# A minibinder against the PKD domain of polycystin-1

The starting design was a 94-residue minibinder whose β-sheet lay against the strands of a PKD domain from human polycystin-1.

Target sequence: VTSIKVNGSLGLELQQPYLFSAVGRGRPASYLWDLGDGGWLEGPEVTHAYNSTGDFTVRVAGWNEVSRSEAWLNVTVKRRVRGL

Starting design: SRLIRERGYPTKKEIEERLKKLKPGDRLLIDMSKDAKDKSGLEGRLAKKSKKEQKKIMKKIEKIAKKYNADVFAMINKKKDRSALLFFKLKKSQ

Predicted complex (target, then binder):
Amino acid sequence: VTSIKVNGSLGLELQQPYLFSAVGRGRPASYLWDLGDGGWLEGPEVTHAYNSTGDFTVRVAGWNEVSRSEAWLNVTVKRRVRGL
Amino acid sequence: SRLIRERGYPTKKEIEERLKKLKPGDRLLIDMSKDAKDKSGLEGRLAKKSKKEQKKIMKKIEKIAKKYNADVFAMINKKKDRSALLFFKLKKSQ
Repeated sequence: VTSIKVNGSLGLELQQPYLFSAVGRGRPASYLWDLGDGGWLEGPEVTHAYNSTGDFTVRVAGWNEVSRSEAWLNVTVKRRVRGL
Repeated sequence: SRLIRERGYPTKKEIEERLKKLKPGDRLLIDMSKDAKDKSGLEGRLAKKSKKEQKKIMKKIEKIAKKYNADVFAMINKKKDRSALLFFKLKKSQ
């Protein structure tokens, strides 16, 4: 695992689901995600919606029998701006 | 395969019992995010331990996982107030 991809910008909307994907070379047997808001998820891709505004650090670790690696991504969750 | 998700601070014996029930390819995720009054168990409140003690505890957990043909990984959140263990029951090698 070398990075995290989100299907959108790093500015996320509150209570909207986003897909986070672990990116990297190799084929980890397992993945563990810390979504930064108390959520823990498993898998190469995870869907998560934030219920609080603020800055969160998303972390993923992937490993197999010979290696382990981690990546992280900072996201900002905001309410949608009321506008015209 | 399936994912079993549990919350708490299991003992060594409890971890072993759960690992025995896993089939190859199954995963066990132990969410150690709740503040527990009883801190018994091998991993206890992993996030609250020193880095030195965390390594010592993880070596014990890794040894248990290997005994039951599983790999294990731990993650501690940035605030160091939550942690999780993920076990993966290995498929038998040929």

On binder strand 3, F73 and M75 covered a target surface that included L32, W40, A61 and W63. Binder L29 and A84 also rested against target W40, while binder R5 hydrogen-bonded to its backbone. Binder R27 formed a salt bridge with target E42.

All structures and binding changes described here were computed by a model, and none was measured. Each variant was made from the best design so far and compared with it, and swaps were carried forward only where stated.

## Strand 4 and the loops

The first variant was S83D/F88R, on strand 4, where S83 had grazed target W40 and F88 had rested on target A29. It was probably a poorer predicted binder. R88 stayed against A29 and hydrogen-bonded to target S30, but binder I76 lost its backbone hydrogen bond to target R59. The effects of the two swaps could not be separated.

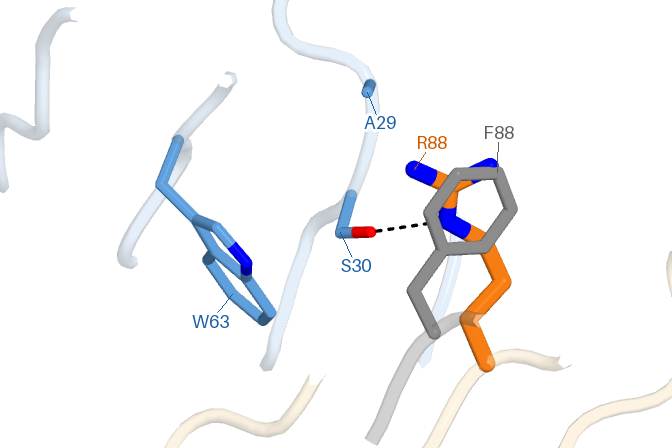
F88R beside target A29, S30 and W63, with the old side chain in gray, the new one in orange and target residues in blue. Throughout, dashed lines are the polar contacts of just the one model drawn; the text follows the consensus of the predictions, so the two can differ.

S40P changed a binder loop residue that had no lasting contact with the target. Predicted binding stayed about the same. Proline made no contact either, and the loop apparently tolerated its stiffer backbone.

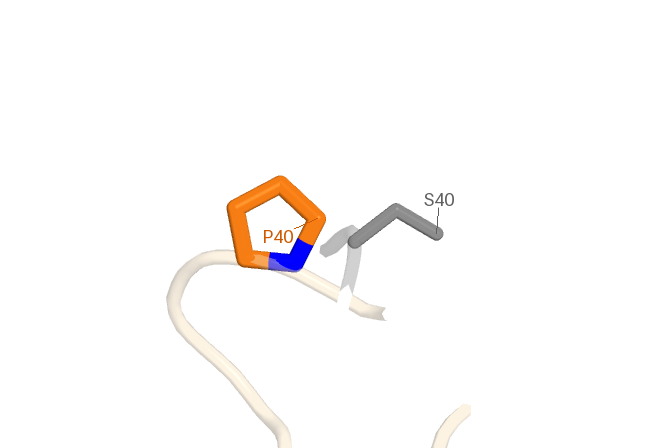
S40P, with no target residue near enough to draw.

A84S added a hydroxyl to the strand 4 alanine that sat against target W40. The predicted loss was large. The model could no longer place the binder reliably, which suggested that this spot beside the indole ring needed a small, nonpolar side chain.

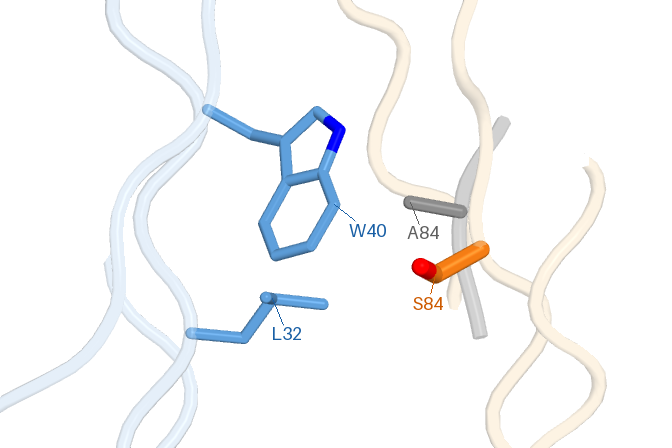
A84S with target L32 and W40.

K78S shortened a loop lysine that had brushed target D34, T57 and R59. It made little difference to predicted binding. The serine was out of contact, and the lysine had probably contributed little. The bond from binder I76 to target R59 disappeared here too, while binder R27 gained one to target S30.

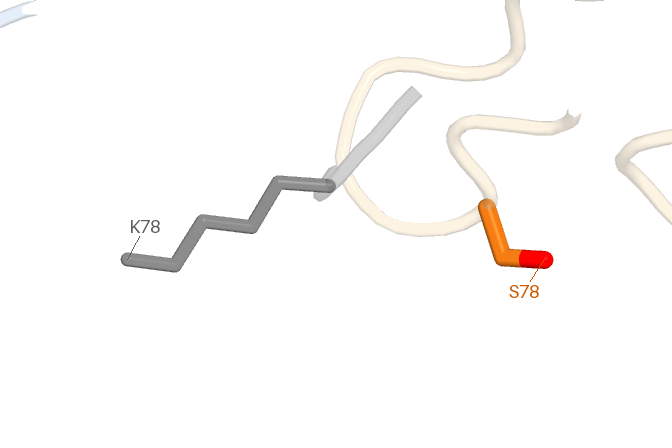
K78S, with the old binder laid onto the new pose and no target residue close enough to show.

Y9R replaced a loop tyrosine that did not engage the target. Binding was expected to be much as before. Arginine found no partner, so the added charge presumably lay too far away to matter.

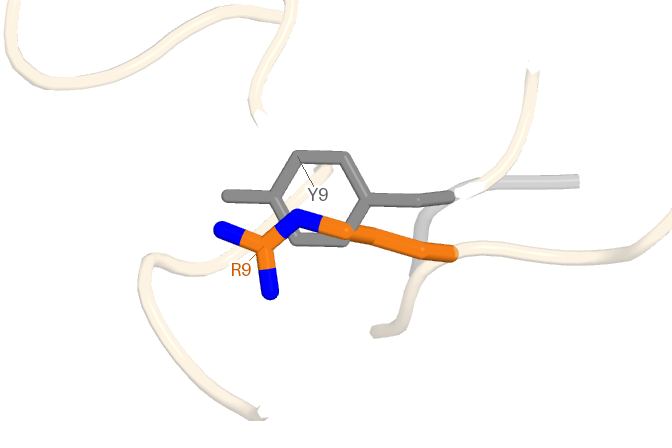
Y9R, with no target residue within drawing distance.

## Strands 3 and 4

In I76L/N77W, the old isoleucine had bonded through its backbone to target R59, and the asparagine had lightly touched target D34, W40 and R59. The pair was predicted to impair binding severely. No dependable pose emerged. Crowding by tryptophan was a plausible cause, although the leucine could also have contributed.

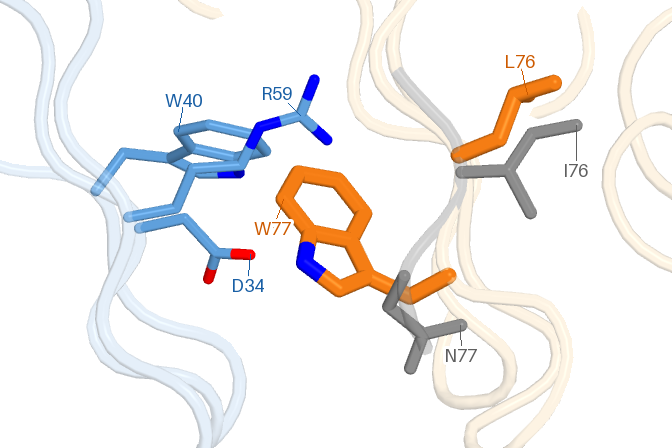
I76L/N77W near target D34, W40 and R59, with the old binder laid onto the new pose.

L85V/F88R changed a leucine with no regular target contact and the phenylalanine lying on target A29. This was a better predicted binder, and both swaps were carried forward. R88 hydrogen-bonded to target S30 and binder N77 to target D34, while V85 stayed out of contact. Both bonds had also appeared with S83D/F88R, so they did not explain the gain alone. Valine's preference for β-strands may have helped, or the earlier aspartate may have hurt.

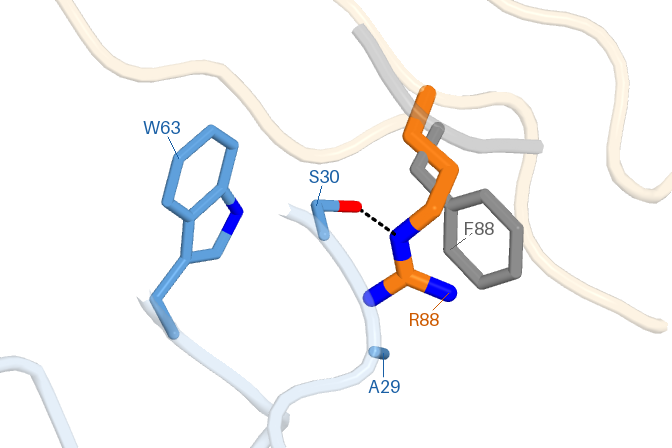
F88R with target A29, S30 and W63.

R82V/S83M removed an arginine that now formed a salt bridge with target D34 and leaned on target G38, along with the serine skimming target W40. A large predicted loss followed. With no reliable pose to inspect, the loss of polar side chains beside this target loop was only a possible reason.

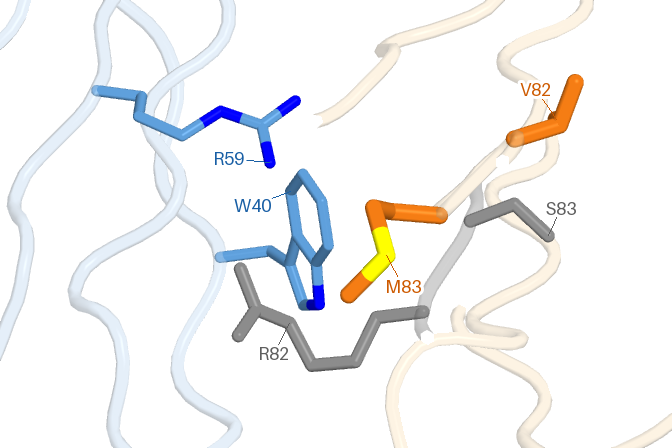
R82V/S83M near target W40 and R59, with the old binder laid onto the new pose.

F73M exchanged the strand 3 ring that lay against target A61, W63 and R68 for a flexible chain. The swap was predicted to improve binding and was kept. Methionine still met W63 and R68 but no longer A61. It may have fitted more easily, though the contacts offered no clear explanation.

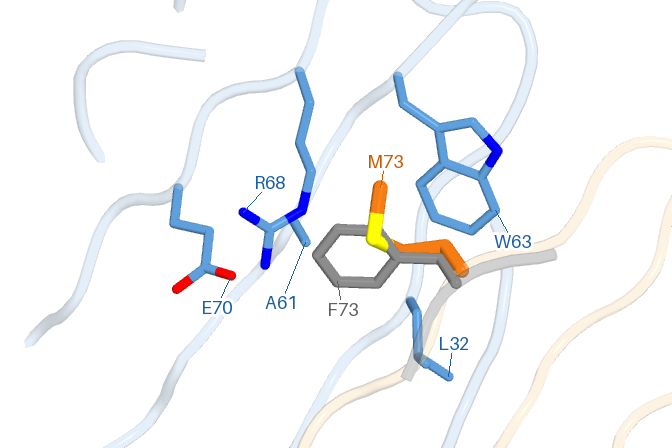
F73M among target L32, A61, W63, R68 and E70.

M73W/R82H altered the methionine on target W63 and R68 and the arginine on target G38. Predicted binding was essentially unchanged. W73 also reached target A61 and E70, and H82 hydrogen-bonded to target D34 while touching G38 and W40. Binder M75 lost touch with target V60 and A61, which may have offset these additions.

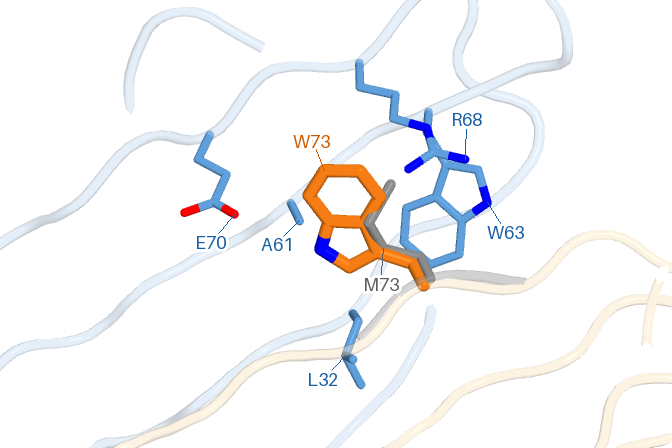
M73W among target L32, A61, W63, R68 and E70.

## The sheet facing target W40 and W63

R27K/A84K placed lysines on strands 2 and 4. R27 had bonded to the backbone of target A29 and paired with target E42, and A84 had abutted target W40. The variant was expected to be a far weaker binder, and its placement was uncertain. Given the A84S result, a long, charged residue at 84 was the likelier cause, but neither swap was tested alone.

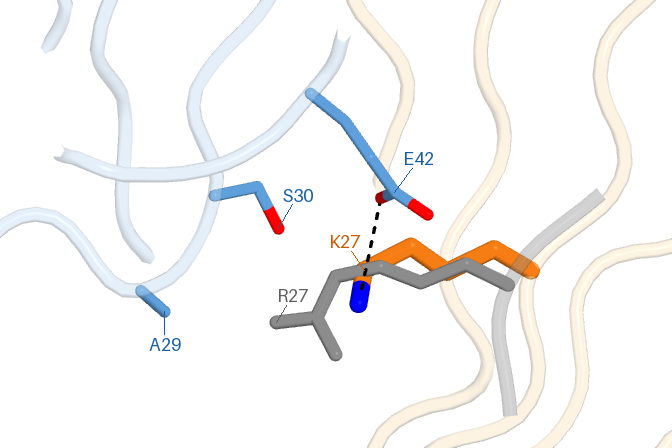
R27K with target A29, S30 and E42.

M73F/M75F replaced both strand 3 methionines. M73 had met target W63 and R68, and M75 had spanned target L32, D34, W40, R59, V60 and A61. The result was a much poorer predicted binder, with no trustworthy pose. Since F73 had been tolerated in the otherwise identical earlier design, the damage pointed to F75, whose rigid ring probably could not follow the surface as methionine did.

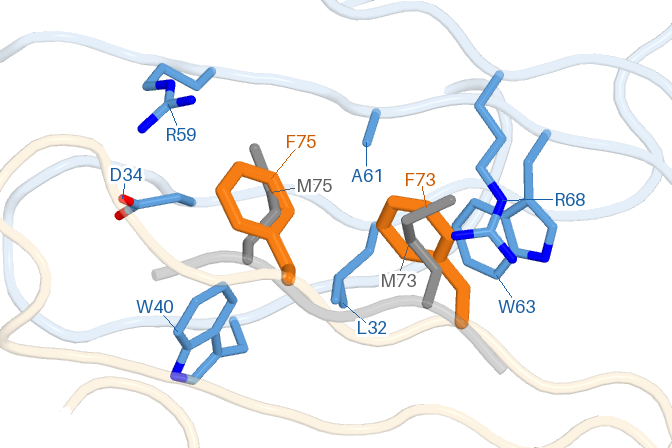
M73F/M75F with target L32, D34, W40, R59, A61, W63 and R68.

R5F/K80F changed a strand 1 arginine and a loop lysine, which had hydrogen-bonded to the target backbone at W40 and G36, respectively. Together the swaps were predicted to impair binding. Neither phenylalanine settled against the target, and the likely cost was the loss of hydrogen bonds that these rings could not supply.

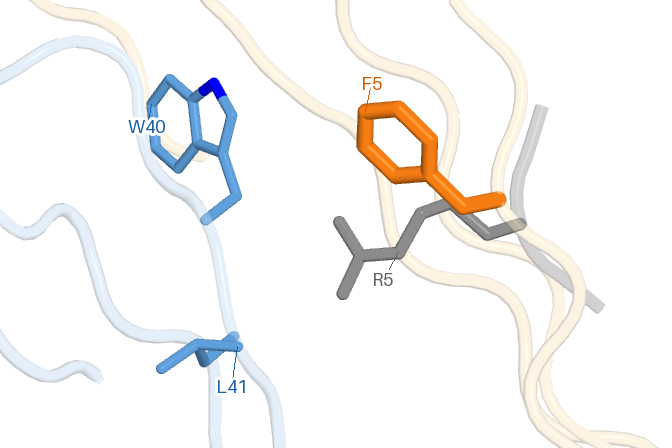
R5F beside target W40 and L41.

M73F/R82S restored phenylalanine where methionine had touched target W63 and R68, and shortened the arginine lying on target G38. It brought a predicted gain and became the best design so far. F73 regained target A61, while S82 hydrogen-bonded to target W40 and the backbone of G38, and also nestled against W40. Only S82 distinguished this design from the earlier L85V/F88R design, so the credit probably belonged to a small polar residue fitting close to the target loop.

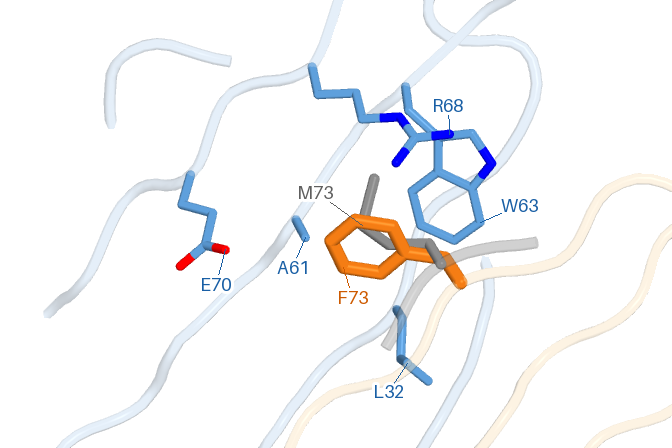
M73F among target L32, A61, W63, R68 and E70.

## Along target G36 to E42

On strand 1, L3Y/R5I replaced a leucine touching target E42 and the arginine bonded to the backbone of target W40. This variant was expected to be a weaker binder. Y3 kept the E42 contact, but I5 fell out of contact. As with R5F/K80F, the result was consistent with a need for a hydrogen-bond donor at position 5.

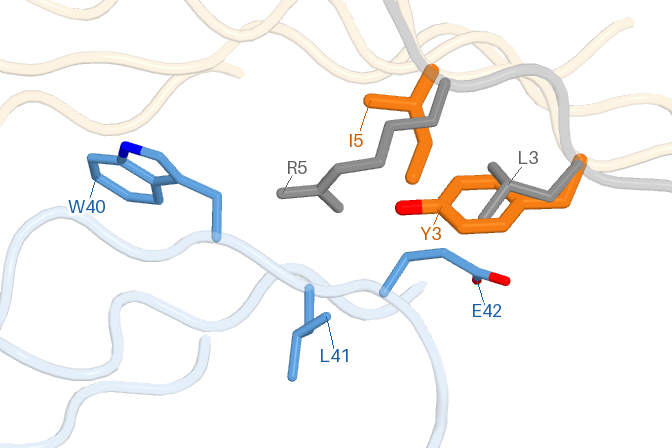
L3Y/R5I with target W40, L41 and E42.

D31Q lengthened and neutralized a strand 2 residue that had only grazed target G38 and W40. The prediction hardly moved. Glutamine lay against W40, but binder S82 lost its bond to the G38 backbone, perhaps an even trade.

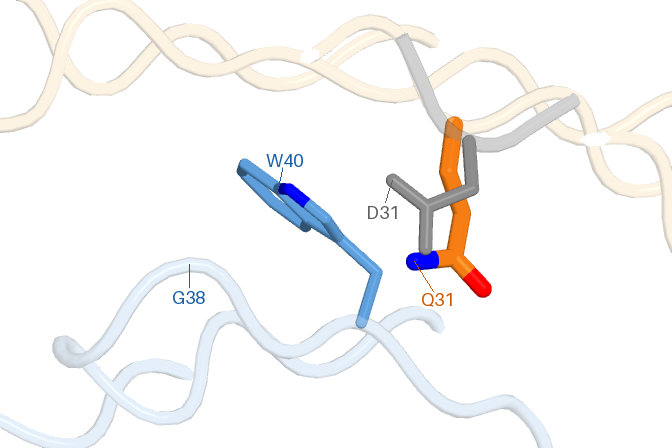
D31Q beside target G38 and W40.

L86I moved the branch point of a strand 4 side chain in contact with target L32, E42 and W63. It gave a predicted loss. Isoleucine touched the same residues, so the cause was unclear. Its shape may have fitted less well, and binder L29 also lost contact with target L41.

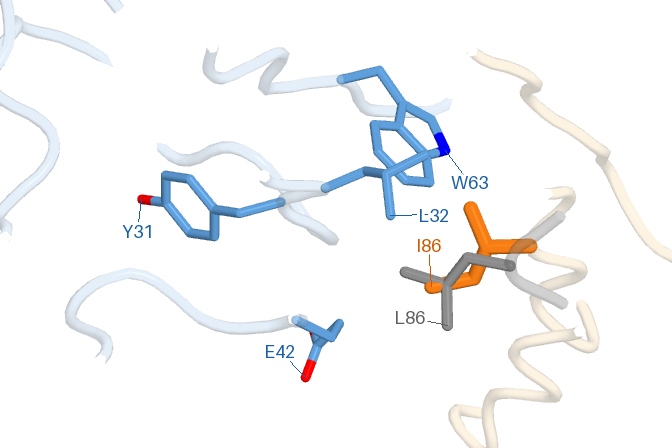
L86I among target Y31, L32, E42 and W63.

R27N/K80N replaced the arginine that held target E42 and the A29 backbone, plus the loop lysine resting on target G36. The variant was a slightly poorer predicted binder. N27 hydrogen-bonded to target S30 and N80 to the G36 backbone, which may have partly made up for the missing salt bridge.

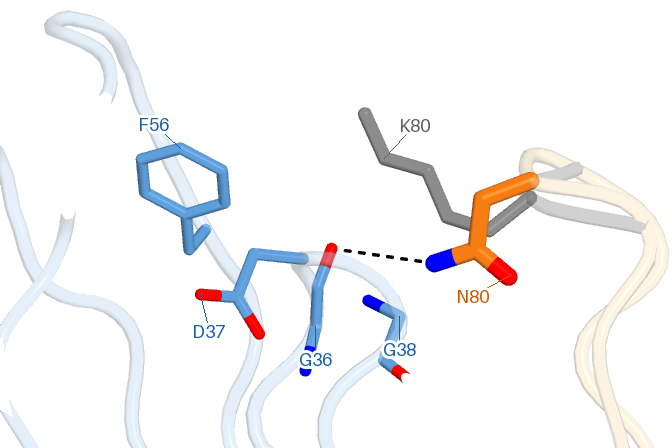
K80N with target G36, D37, G38 and F56.

## The whole interface

The best design overall came from the M73F/R82S variant and differed from the start by R82S/L85V/F88R. It was a far better predicted binder than the starting design, and its interface was modelled with confidence.

Final design: SRLIRERGYPTKKEIEERLKKLKPGDRLLIDMSKDAKDKSGLEGRLAKKSKKEQKKIMKKIEKIAKKYNADVFAMINKKKDSSAVLFRKLKKSQ

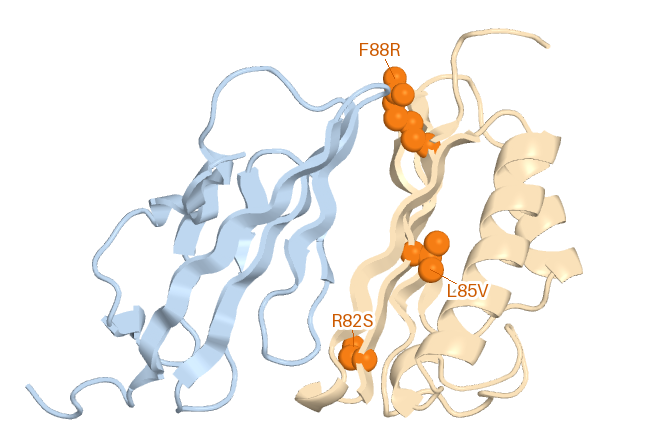
The final complex, with the target in pale blue, the binder in pale orange and side chains that differ from the start as orange spheres.

The predictions favored a nonpolar center over target L32, W40, A61 and W63, made of flexible M75, small A84, leucine at 86, and phenylalanine or methionine at 73. Methionine did better at 73 in the direct comparison but was never combined with S82. V85 and R88 were favored as a pair, although neither made a steady contact in the final model.

Around that center, the predictions favored polar groups able to reach the target's backbone and acidic residues. Binder R5 bonded to the target W40 backbone, R27 to target A29 and E42, N77 to target D34, and the short S82 to target G38 and W40. They argued against polarity at 84, an aromatic ring at 75 and isoleucine at 86. On the less direct evidence of paired swaps, they also disfavored bulk at 77 or 84 and hydrophobic residues at 5 or 82.